# Designing a nanobody against a phage DUF2314 protein

The target is a DUF2314 domain-containing protein, or possibly one domain of it, from an unclassified member of the Caudoviricetes.

Target sequence: MLRQKISFINGEEMNRLHPATFEIPSENFRRNVPDGAYVKVGLKKEGEMSERFWAKVTKSRVVDGNIRYEAEVSNDLVFYNYKFGDKIGFGPENVLGYTEN

The site spans strand residues Tyr38, Lys40 and Glu51 to Trp54, with loop residues including Ser74 to Asp76, Val78, Phe79, Phe84 and Thr99 to Asn101. The binder is a 126-residue nanobody, numbered sequentially rather than by an antibody scheme.

Starting design: QVQLQESGGGLVQAGGSLTLSCAVSGLRVSRYSMGWFRQAPGKEREFVAAINAPGGRTYYTDSVKGRFTISRDNAKNTVFLQMNSLKPEDTAVYYCAAASSGLIGDRFPEEEVYYWGQGTQVTVSS

A model of the two together, with the target as the first chain:
Amino acid sequence: MLRQKISFINGEEMNRLHPATFEIPSENFRRNVPDGAYVKVGLKKEGEMSERFWAKVTKSRVVDGNIRYEAEVSNDLVFYNYKFGDKIGFGPENVLGYTEN
Amino acid sequence: QVQLQESGGGLVQAGGSLTLSCAVSGLRVSRYSMGWFRQAPGKEREFVAAINAPGGRTYYTDSVKGRFTISRDNAKNTVFLQMNSLKPEDTAVYYCAAASSGLIGDRFPEEEVYYWGQGTQVTVSS
């Protein structure tokens, strides 16, 4: 039995493919998300619904020349098994939105 | 099983006030984006107000800014819409809404709402 991998939506790729209809924050914002900020990310799995949700960034670092964020899930998810407070990691390419709370 | 139940609607004179409540079971209002939509007779349902899951940031459609306030009580698992300075054009059925994604309404397509209440009628007489 093959299981499809759960992955983060790549917003940079989606914006490149659909520039008129798939908007993302500026590259400068996505590369400079401050600790404590809330960003929108999304999960996808082939053949299943995608789900966008909020995550609070707790730390950023550079790994092999790439910016990586550590964050905490800030919604209970409906279609994926993540709960408020779960830890996740993603990059600037995965940042789909933000809130200025 | 998720259930959203609105209350507090009714008939009120122009200039009056009402508080709508949305009692929620089956999810935690602190961890969902919650909001209110309304539908006047013969019109499409429209966004009114939302309170975002992260940080509690609130959003309002322009026609209600300064008059309506959305809030939530996490201990009671309840969302409120305080409506002041009511006008006849506020007459509508008001629906409570929940989404797991961020903003509801202007920044969230209505199709991202996962759960709807049954609605409560608000009628503002001139």
């Amino acid at each position: 039995m093959l299981r499809q991998k759960i992955s983060f939506i790549n917003g940079e790729e989606m914006n490149r493919l659909h520039p008129a209809t798939f908007e993302i924050p500026s590259e400068n914002f996505r590369r400079n998300v401050p600790d404590g900020a809330y960003v929108k990310v999304g999960l996808k799995k082939e053949g299943e619904m995608s789900e966008r949700f909020w995550a609070k960034v707790t730390k950023s670092r550079v790994v092999d020349g790439n910016i990586r964020y550590e964050a905490e899930v800030s919604n209970d998810l409906v279609f994926y098994n993540y709960k408020f407070g779960d830890k996740i990691g993603f990059g600037p390419e995965n940042v789909l939105g933000y809130t200025e709370n | 099983q998720v259930q959203l139940q609105e209350s507090g609607g009714g008939l009120v004179q122009a200039g009056g006030s009402l508080t709508l409540s949305c009692a929620v079971s089956g999810l935690r209002v602190s961890r969902y984006s919650m909001g209110w939509f309304r539908q006047a007779p013969g019109k499409e349902r429209e966004f009114v107000a939302a309170i975002n899951a992260p940080g509690g940031r609130t959003y309002y459609t322009d026609s209600v800014k300064g008059r309506f306030t959305i809030s939530r009580d996490n201990a009671k698992n309840t969302v409120f819409l305080q409506m002041n300075s009511l006008k006849p054009e506020d007459t509508a059925v008001y629906y409570c809404a929940a989404a797991s994604s961020g903003l509801i309404g202007d920044r969230f397509p209505e199709e991202e709402v996962y759960y709807w209440g049954q609605g409560t009628q608000v009628t503002v007489s001139s």

All structures and effects here are model predictions, untested by experiment. Each trial makes replacements in the best design so far and is compared with it.

## The binder's loops and the target's aromatic residues

Q: What does A99D/E110P/Y114K do to the starting design?

A: It is predicted to be tolerated, with no clear gain, so the starting design stays. Binder Tyr114 in CDR3 rests against target Val78 and Phe79, whereas lysine reaches only Phe79. Positions 99 and 110 make no lasting contact before or after, and hydrogen bonds to target Trp54 and Asn75 disappear.

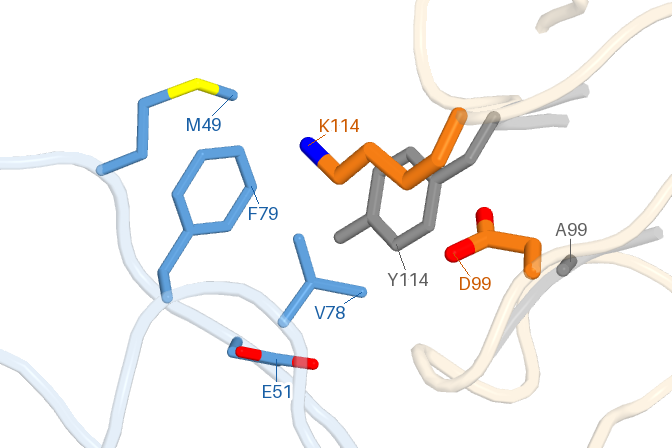
Y114K and A99D near target Glu51, Val78 and Phe79, with old side chains gray, new ones orange and target residues blue. These views use one predicted model apiece and draw its polar contacts as dashes; the text goes by what most predictions agree on, which may be fewer bonds.

Q: How does R57G/Y114R fare?

A: The modelled interface deteriorates, and the binder's placement becomes uncertain. Glycine cannot supply the salt bridge between CDR2 Arg57 and target Glu100, while arginine replaces the ring lying on target Val78 and Phe79. Either loss could matter.

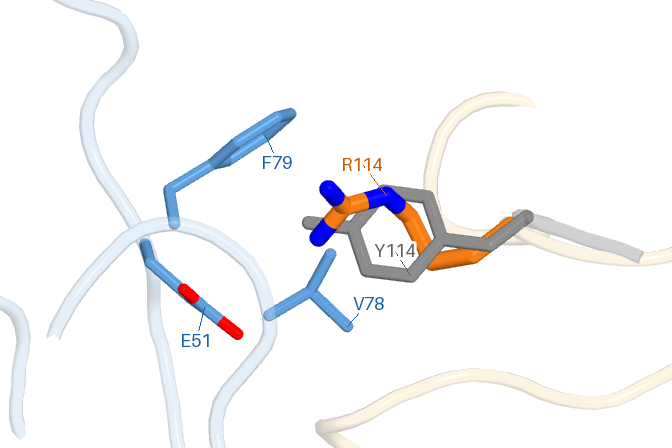
Y114R beside target Glu51, Val78 and Phe79.

Q: What follows from Y32F/S33D in CDR1?

A: The modelled interface improves greatly, and this becomes the best design so far. Phe32 keeps the tyrosine's contacts with target Asp76 and Val78. Ser33 only grazed target Trp54 and Asn75, but Asp33 lies against Trp54 and hydrogen-bonds to it, as suits a carboxylate near an indole NH. The backbone of binder Ser101 and Leu103 also gains bonds to target Lys40. Aspartate offers the more visible explanation, though neither replacement is tested alone.

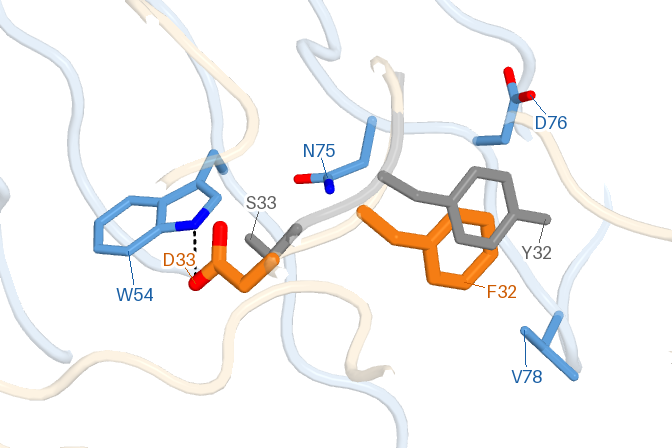
Y32F and S33D with target Trp54, Asn75, Asp76 and Val78.

## Around the target's Asn75 and Asp76

Q: What is the effect of R31M/S100K/L103F?

A: It is expected to hurt badly, and no reliable binding arrangement emerges. Binder Arg31 had a salt bridge to target Asp76, which methionine cannot form. Binder Ser100 bonded to target Glu51 and Asn75, and Leu103 to target Lys40. The cause cannot be narrowed to one replacement.

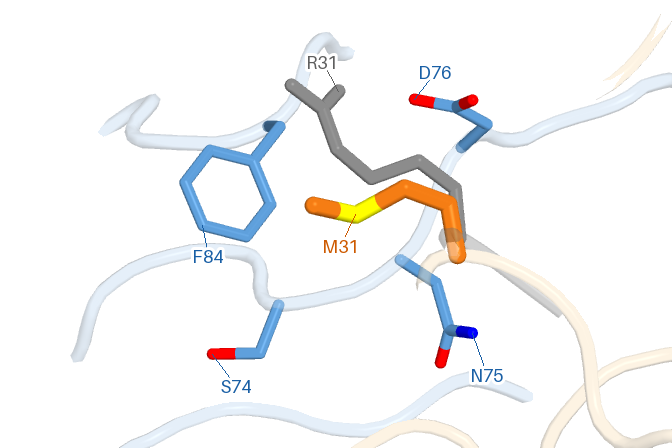
R31M near target Asn75, Asp76 and Phe84.

Q: And R28T/S100K?

A: This pair is predicted to be severely damaging, leaving the complex poorly defined. Threonine removes another CDR1 salt bridge to target Asp76. Both variants with binder Lys100 fare badly, suggesting too little room for a long side chain, although lysine is never isolated.

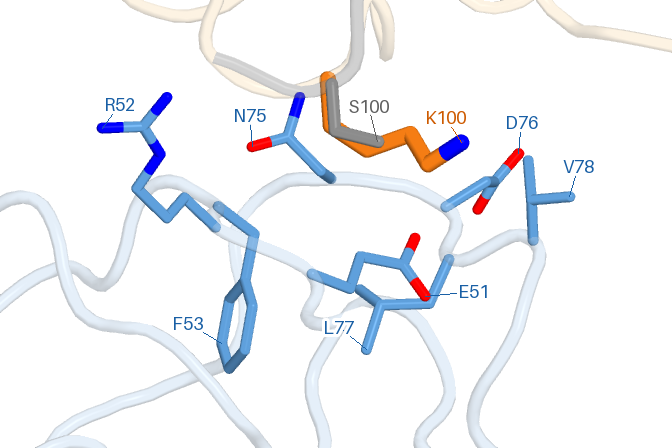
S100K among target Glu51, Arg52, Phe53 and Asn75.

Q: What happens with F32W/I104P/R107E?

A: The modelled interface deteriorates. Binder Trp32 keeps the contacts with target Asp76 and Val78 and adds a hydrogen bond to Asp76. However, binder Arg28 loses its salt bridge and Arg31 its bond to target Asn75, perhaps because the larger ring shifts CDR1. Position 104 only brushes the target, and 107 has no persistent contact.

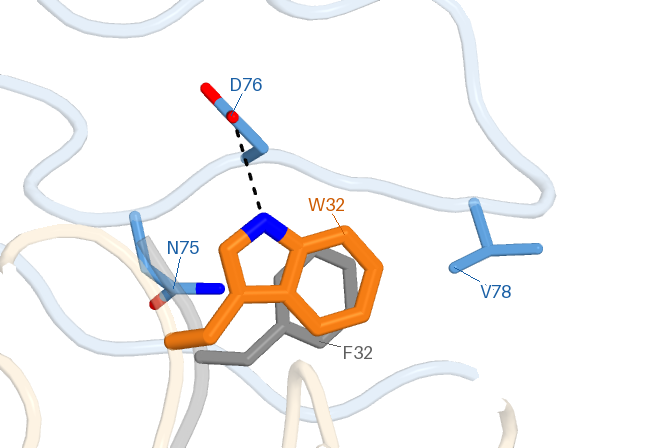
F32W against target Asn75, Asp76 and Val78.

Q: Where does R31V/Y114I/Y115R lead?

A: It is expected to hurt greatly, with no dependable placement of the binder. Valine cannot pair with target Asp76 as Arg31 did, and both CDR3 tyrosines that covered target Val78 are gone. Losing charge pairing and aromatic packing together probably costs too much.

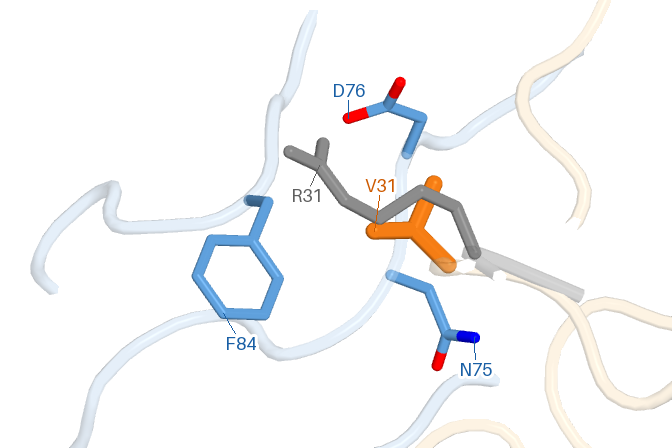
R31V beside target Asn75, Asp76 and Phe84.

## The target's strands and the CDR2 and CDR3 loops

Q: What does I104P do alone?

A: It is predicted to be tolerated but brings no advance, so Ile104 stays. Either side chain just skims target Lys40, whose hydrogen bonding moves from the backbone of binder residues 101 and 103 to Gly102. This suggests that F32W or R107E accounts for the earlier decline with Pro104.

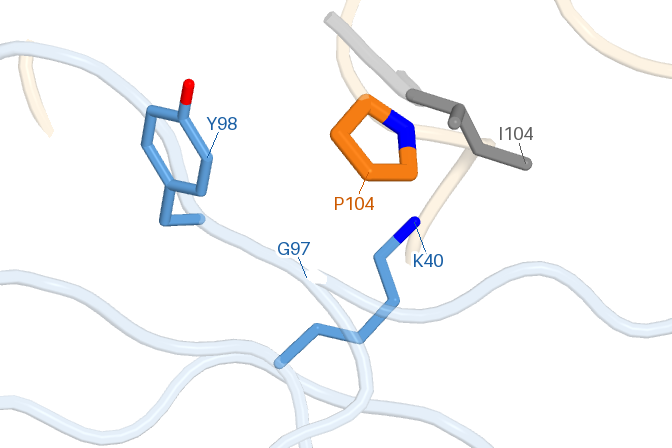
I104P near target Lys40, Gly97 and Tyr98.

Q: How does the design respond to P54L/Y114R?

A: The modelled interface deteriorates sharply, and its geometry becomes uncertain. Binder Pro54 sat against target Tyr38 and Trp54, and its compact, rigid ring may fit there better than leucine. Tyr114's packing is disturbed too, so their contributions cannot be separated.

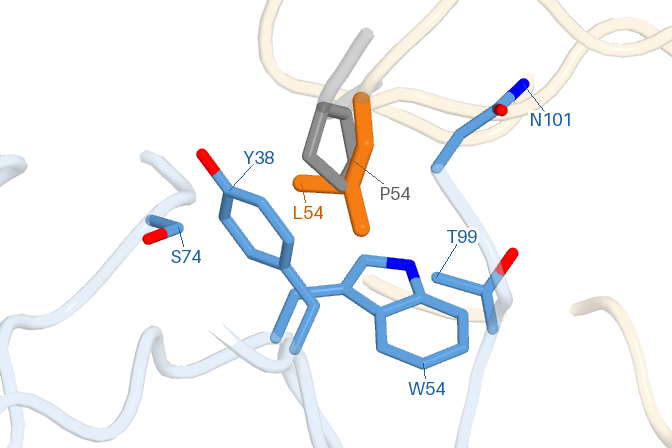
P54L next to target Tyr38 and Trp54.

Q: What comes of S101R?

A: It is expected to hurt. Binder Ser101 nestles against target Lys40, Phe53 and Trp54 and bonds to the backbone of target Arg52 and Phe53. Arginine loses those bonds and the aromatic contacts, and brings its positive charge close to Arg52. Repulsion and bulk probably outweigh a new salt bridge between binder Asp33 and target Lys40.

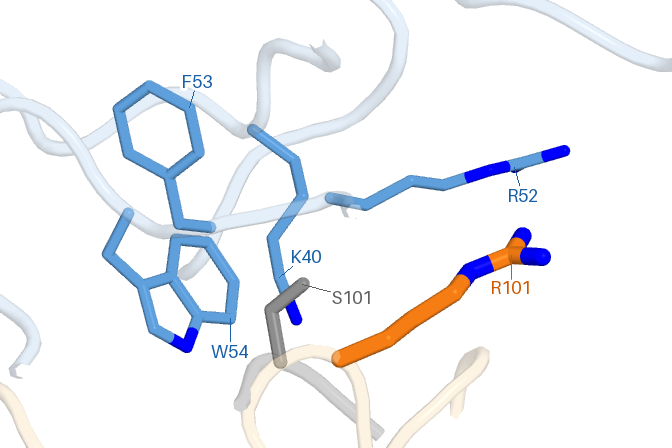
S101R among target Lys40, Arg52, Phe53 and Trp54.

Q: What about A99D/R107Y?

A: The pair is predicted to be damaging. Neither CDR3 position holds a stable target contact before or after, yet binder Arg28, Ser100 and Ser101 each lose an interaction. Direct contacts do not explain this; loop shape may be involved.

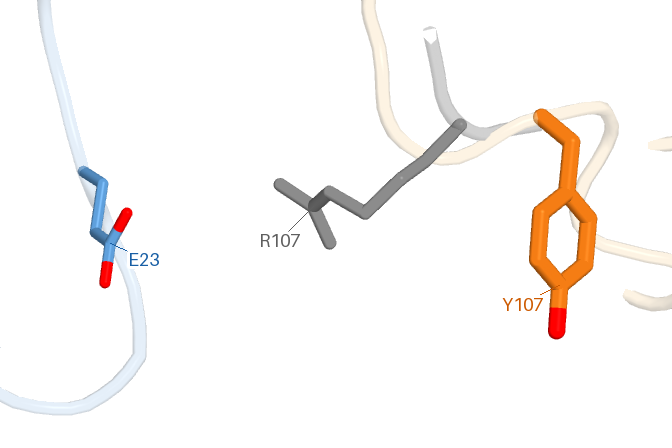
R107Y with target Glu23.

Q: What difference does S100T make?

A: It is predicted to be highly advantageous and gives the new best design so far. Binder Thr100 keeps serine's backbone bond to target Asn75, now also packs against that residue, and hydrogen-bonds to the backbone of target Arg52 instead of to Glu51. Binder Tyr114 picks up a bond to Glu51. The extra methyl group plausibly fills a small space while preserving a useful hydroxyl.

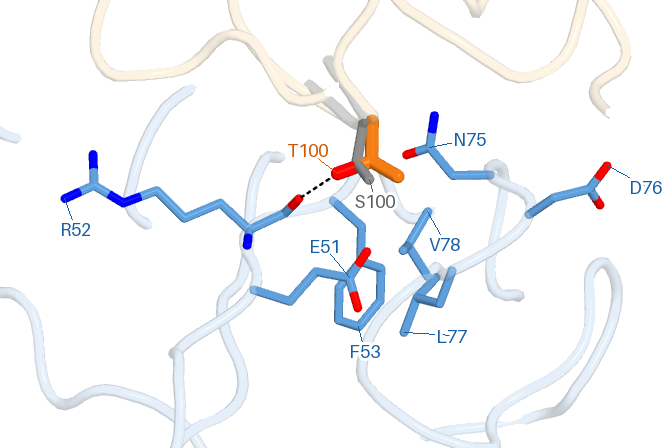
S100T among target Glu51, Arg52, Phe53 and Asn75.

Q: What is the result of L103Y?

A: The modelled interface deteriorates. Both residues bond to target Lys40 through the backbone, so the ring adds no contact. Binder Thr100 loses its packing on target Asn75 and Tyr114 its bond to target Glu51, suggesting a small shift in CDR3.

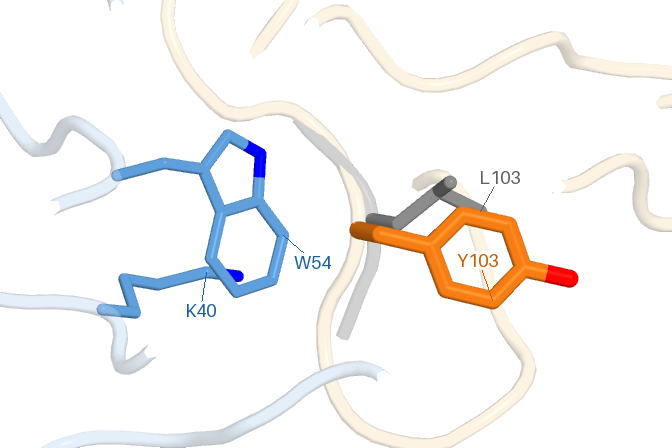
L103Y near target Lys40 and Trp54.

## Across the site, from Val78 to Tyr38

Q: How does F32M/R107W/Y114M compare?

A: It is predicted to be very damaging. Binder Met32 only grazes target Asn75 and Asp76, where phenylalanine packed against Asp76 and Val78. Met114 still reaches target Val78 and Phe79 but loses Glu51, and Trp107 gives up a faint touch on target Glu23. Flexible chains appear to be poor substitutes for these rings.

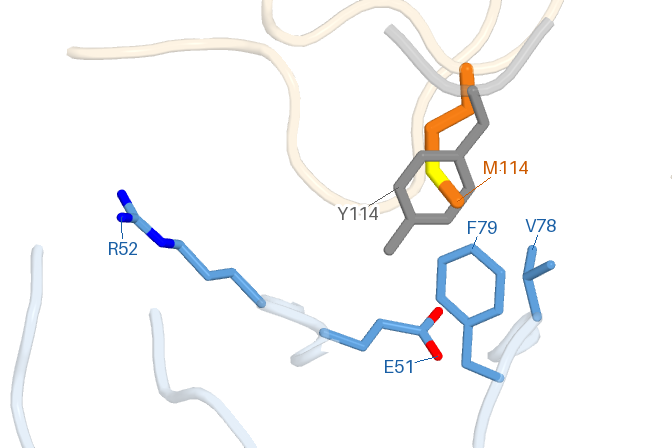
Y114M beside target Glu51, Val78 and Phe79.

Q: What does R31I/R57K bring?

A: It is expected to hurt considerably. Binder Ile31 retains the packing and the backbone bond to target Asn75, but not the salt bridge to Asp76. Lys57 loses Arg57's hold on target Glu100, so positive charge alone seems insufficient there.

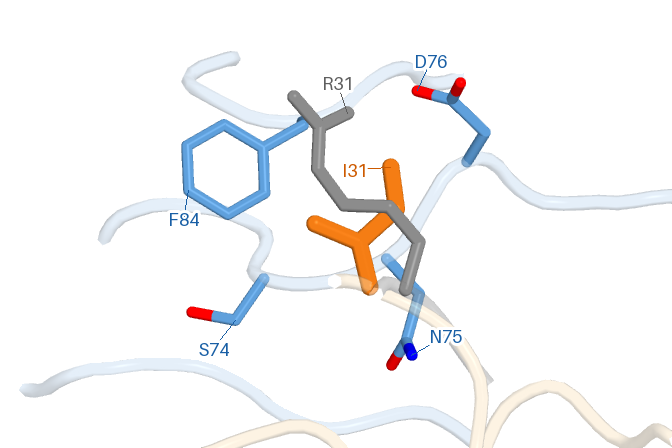
R31I with target Asn75, Asp76 and Phe84.

Q: And R31I/F32N/D33R?

A: The modelled interface deteriorates drastically, with no trustworthy docking geometry. CDR1 gives up a salt bridge to target Asp76, the ring against target Val78 and the carboxylate bonded to target Trp54. Any of these could contribute.

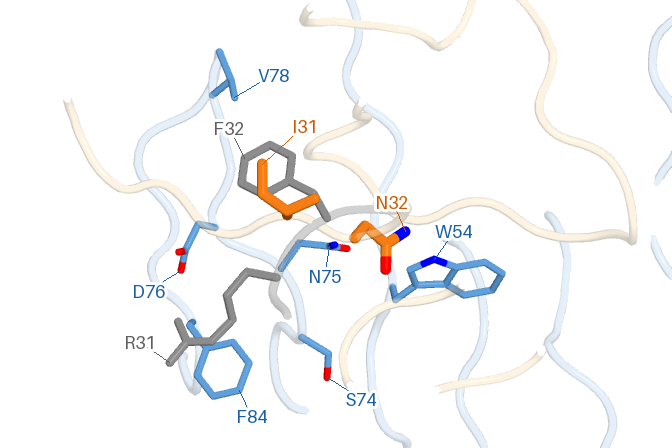
R31I and F32N, laid onto the earlier design's pose, near target Trp54, Asn75, Asp76 and Val78.

Q: What happens with F32Y/S101D?

A: The predicted damage is large, and the binder no longer settles into a clear position. Tyr32 was compatible with the starting complex, which casts suspicion on binder Asp101. A carboxylate may fit poorly where serine tucked against target Phe53 and Trp54, though this is not tested separately.

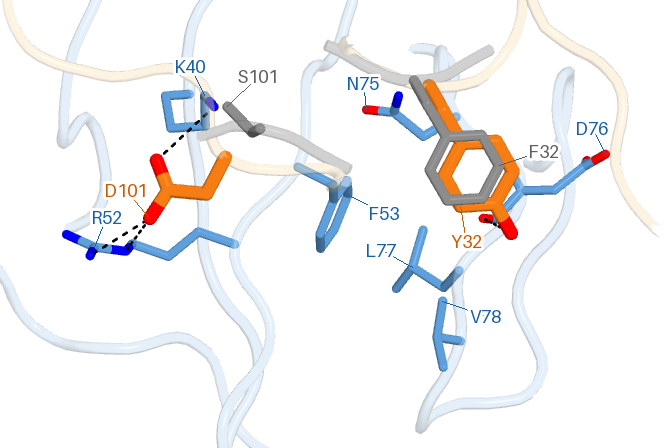
S101D and F32Y near target Lys40, Arg52, Phe53, Asp76 and Val78.

Q: What is the effect of G55I/A99S/I104L?

A: The modelled interface improves, and all three replacements are kept. Binder Gly55 had no lasting contact, whereas isoleucine packs against target Tyr38, Thr99 and Asn101. Position 99 still has no stable contact, and Leu104 only brushes target Lys40 and Arg52. Binder Thr100 gains a bond to target Glu51, while Tyr114 and Ser101 each lose a hydrogen bond. The new CDR2 packing is the likeliest benefit, but it is not isolated.

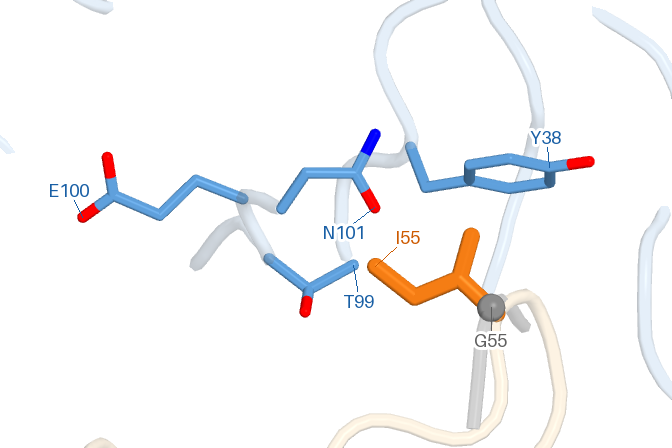
G55I against target Tyr38, Thr99, Glu100 and Asn101.

## What this target wants from a binder

The best design overall carries Y32F/S33D/G55I/A99S/S100T/I104L. Its interface is confidently modelled and is predicted to be far better than the starting one.

Final design: QVQLQESGGGLVQAGGSLTLSCAVSGLRVSRFDMGWFRQAPGKEREFVAAINAPIGRTYYTDSVKGRFTISRDNAKNTVFLQMNSLKPEDTAVYYCAASTSGLLGDRFPEEEVYYWGQGTQVTVSS

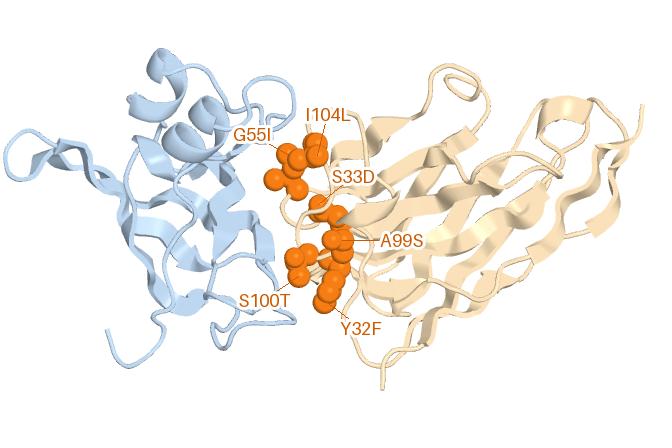
The final complex, with the target pale blue, the binder pale orange and side chains that differ from the start as orange spheres.

In CDR1, the predictions favor arginines at 28 and 31 to pair with target Asp76, phenylalanine at 32 against target Val78, and aspartate at 33 to bond with target Trp54. In CDR2, they favor Pro54 and a hydrophobic Ile55 around target Tyr38, with Arg57 reaching target Glu100.

In CDR3, they favor small hydroxyl side chains, threonine at 100 and serine at 101, beside the target's Glu51 to Trp54 strand. Leu103 presents its backbone to target Lys40, Glu112 pairs with target Arg52, and tyrosines at 114 and 115 cover the hydrophobic patch around target Val78, although lysine at 114 is tolerated in one combination.

The predictions argue against long or charged side chains at binder positions 100 and 101, aromatic rings at 103, and removal of the interface arginines. The evidence is firmest for S100T, S101R and L103Y, each tried alone; the other preferences are inferred from combined replacements and modelled contacts.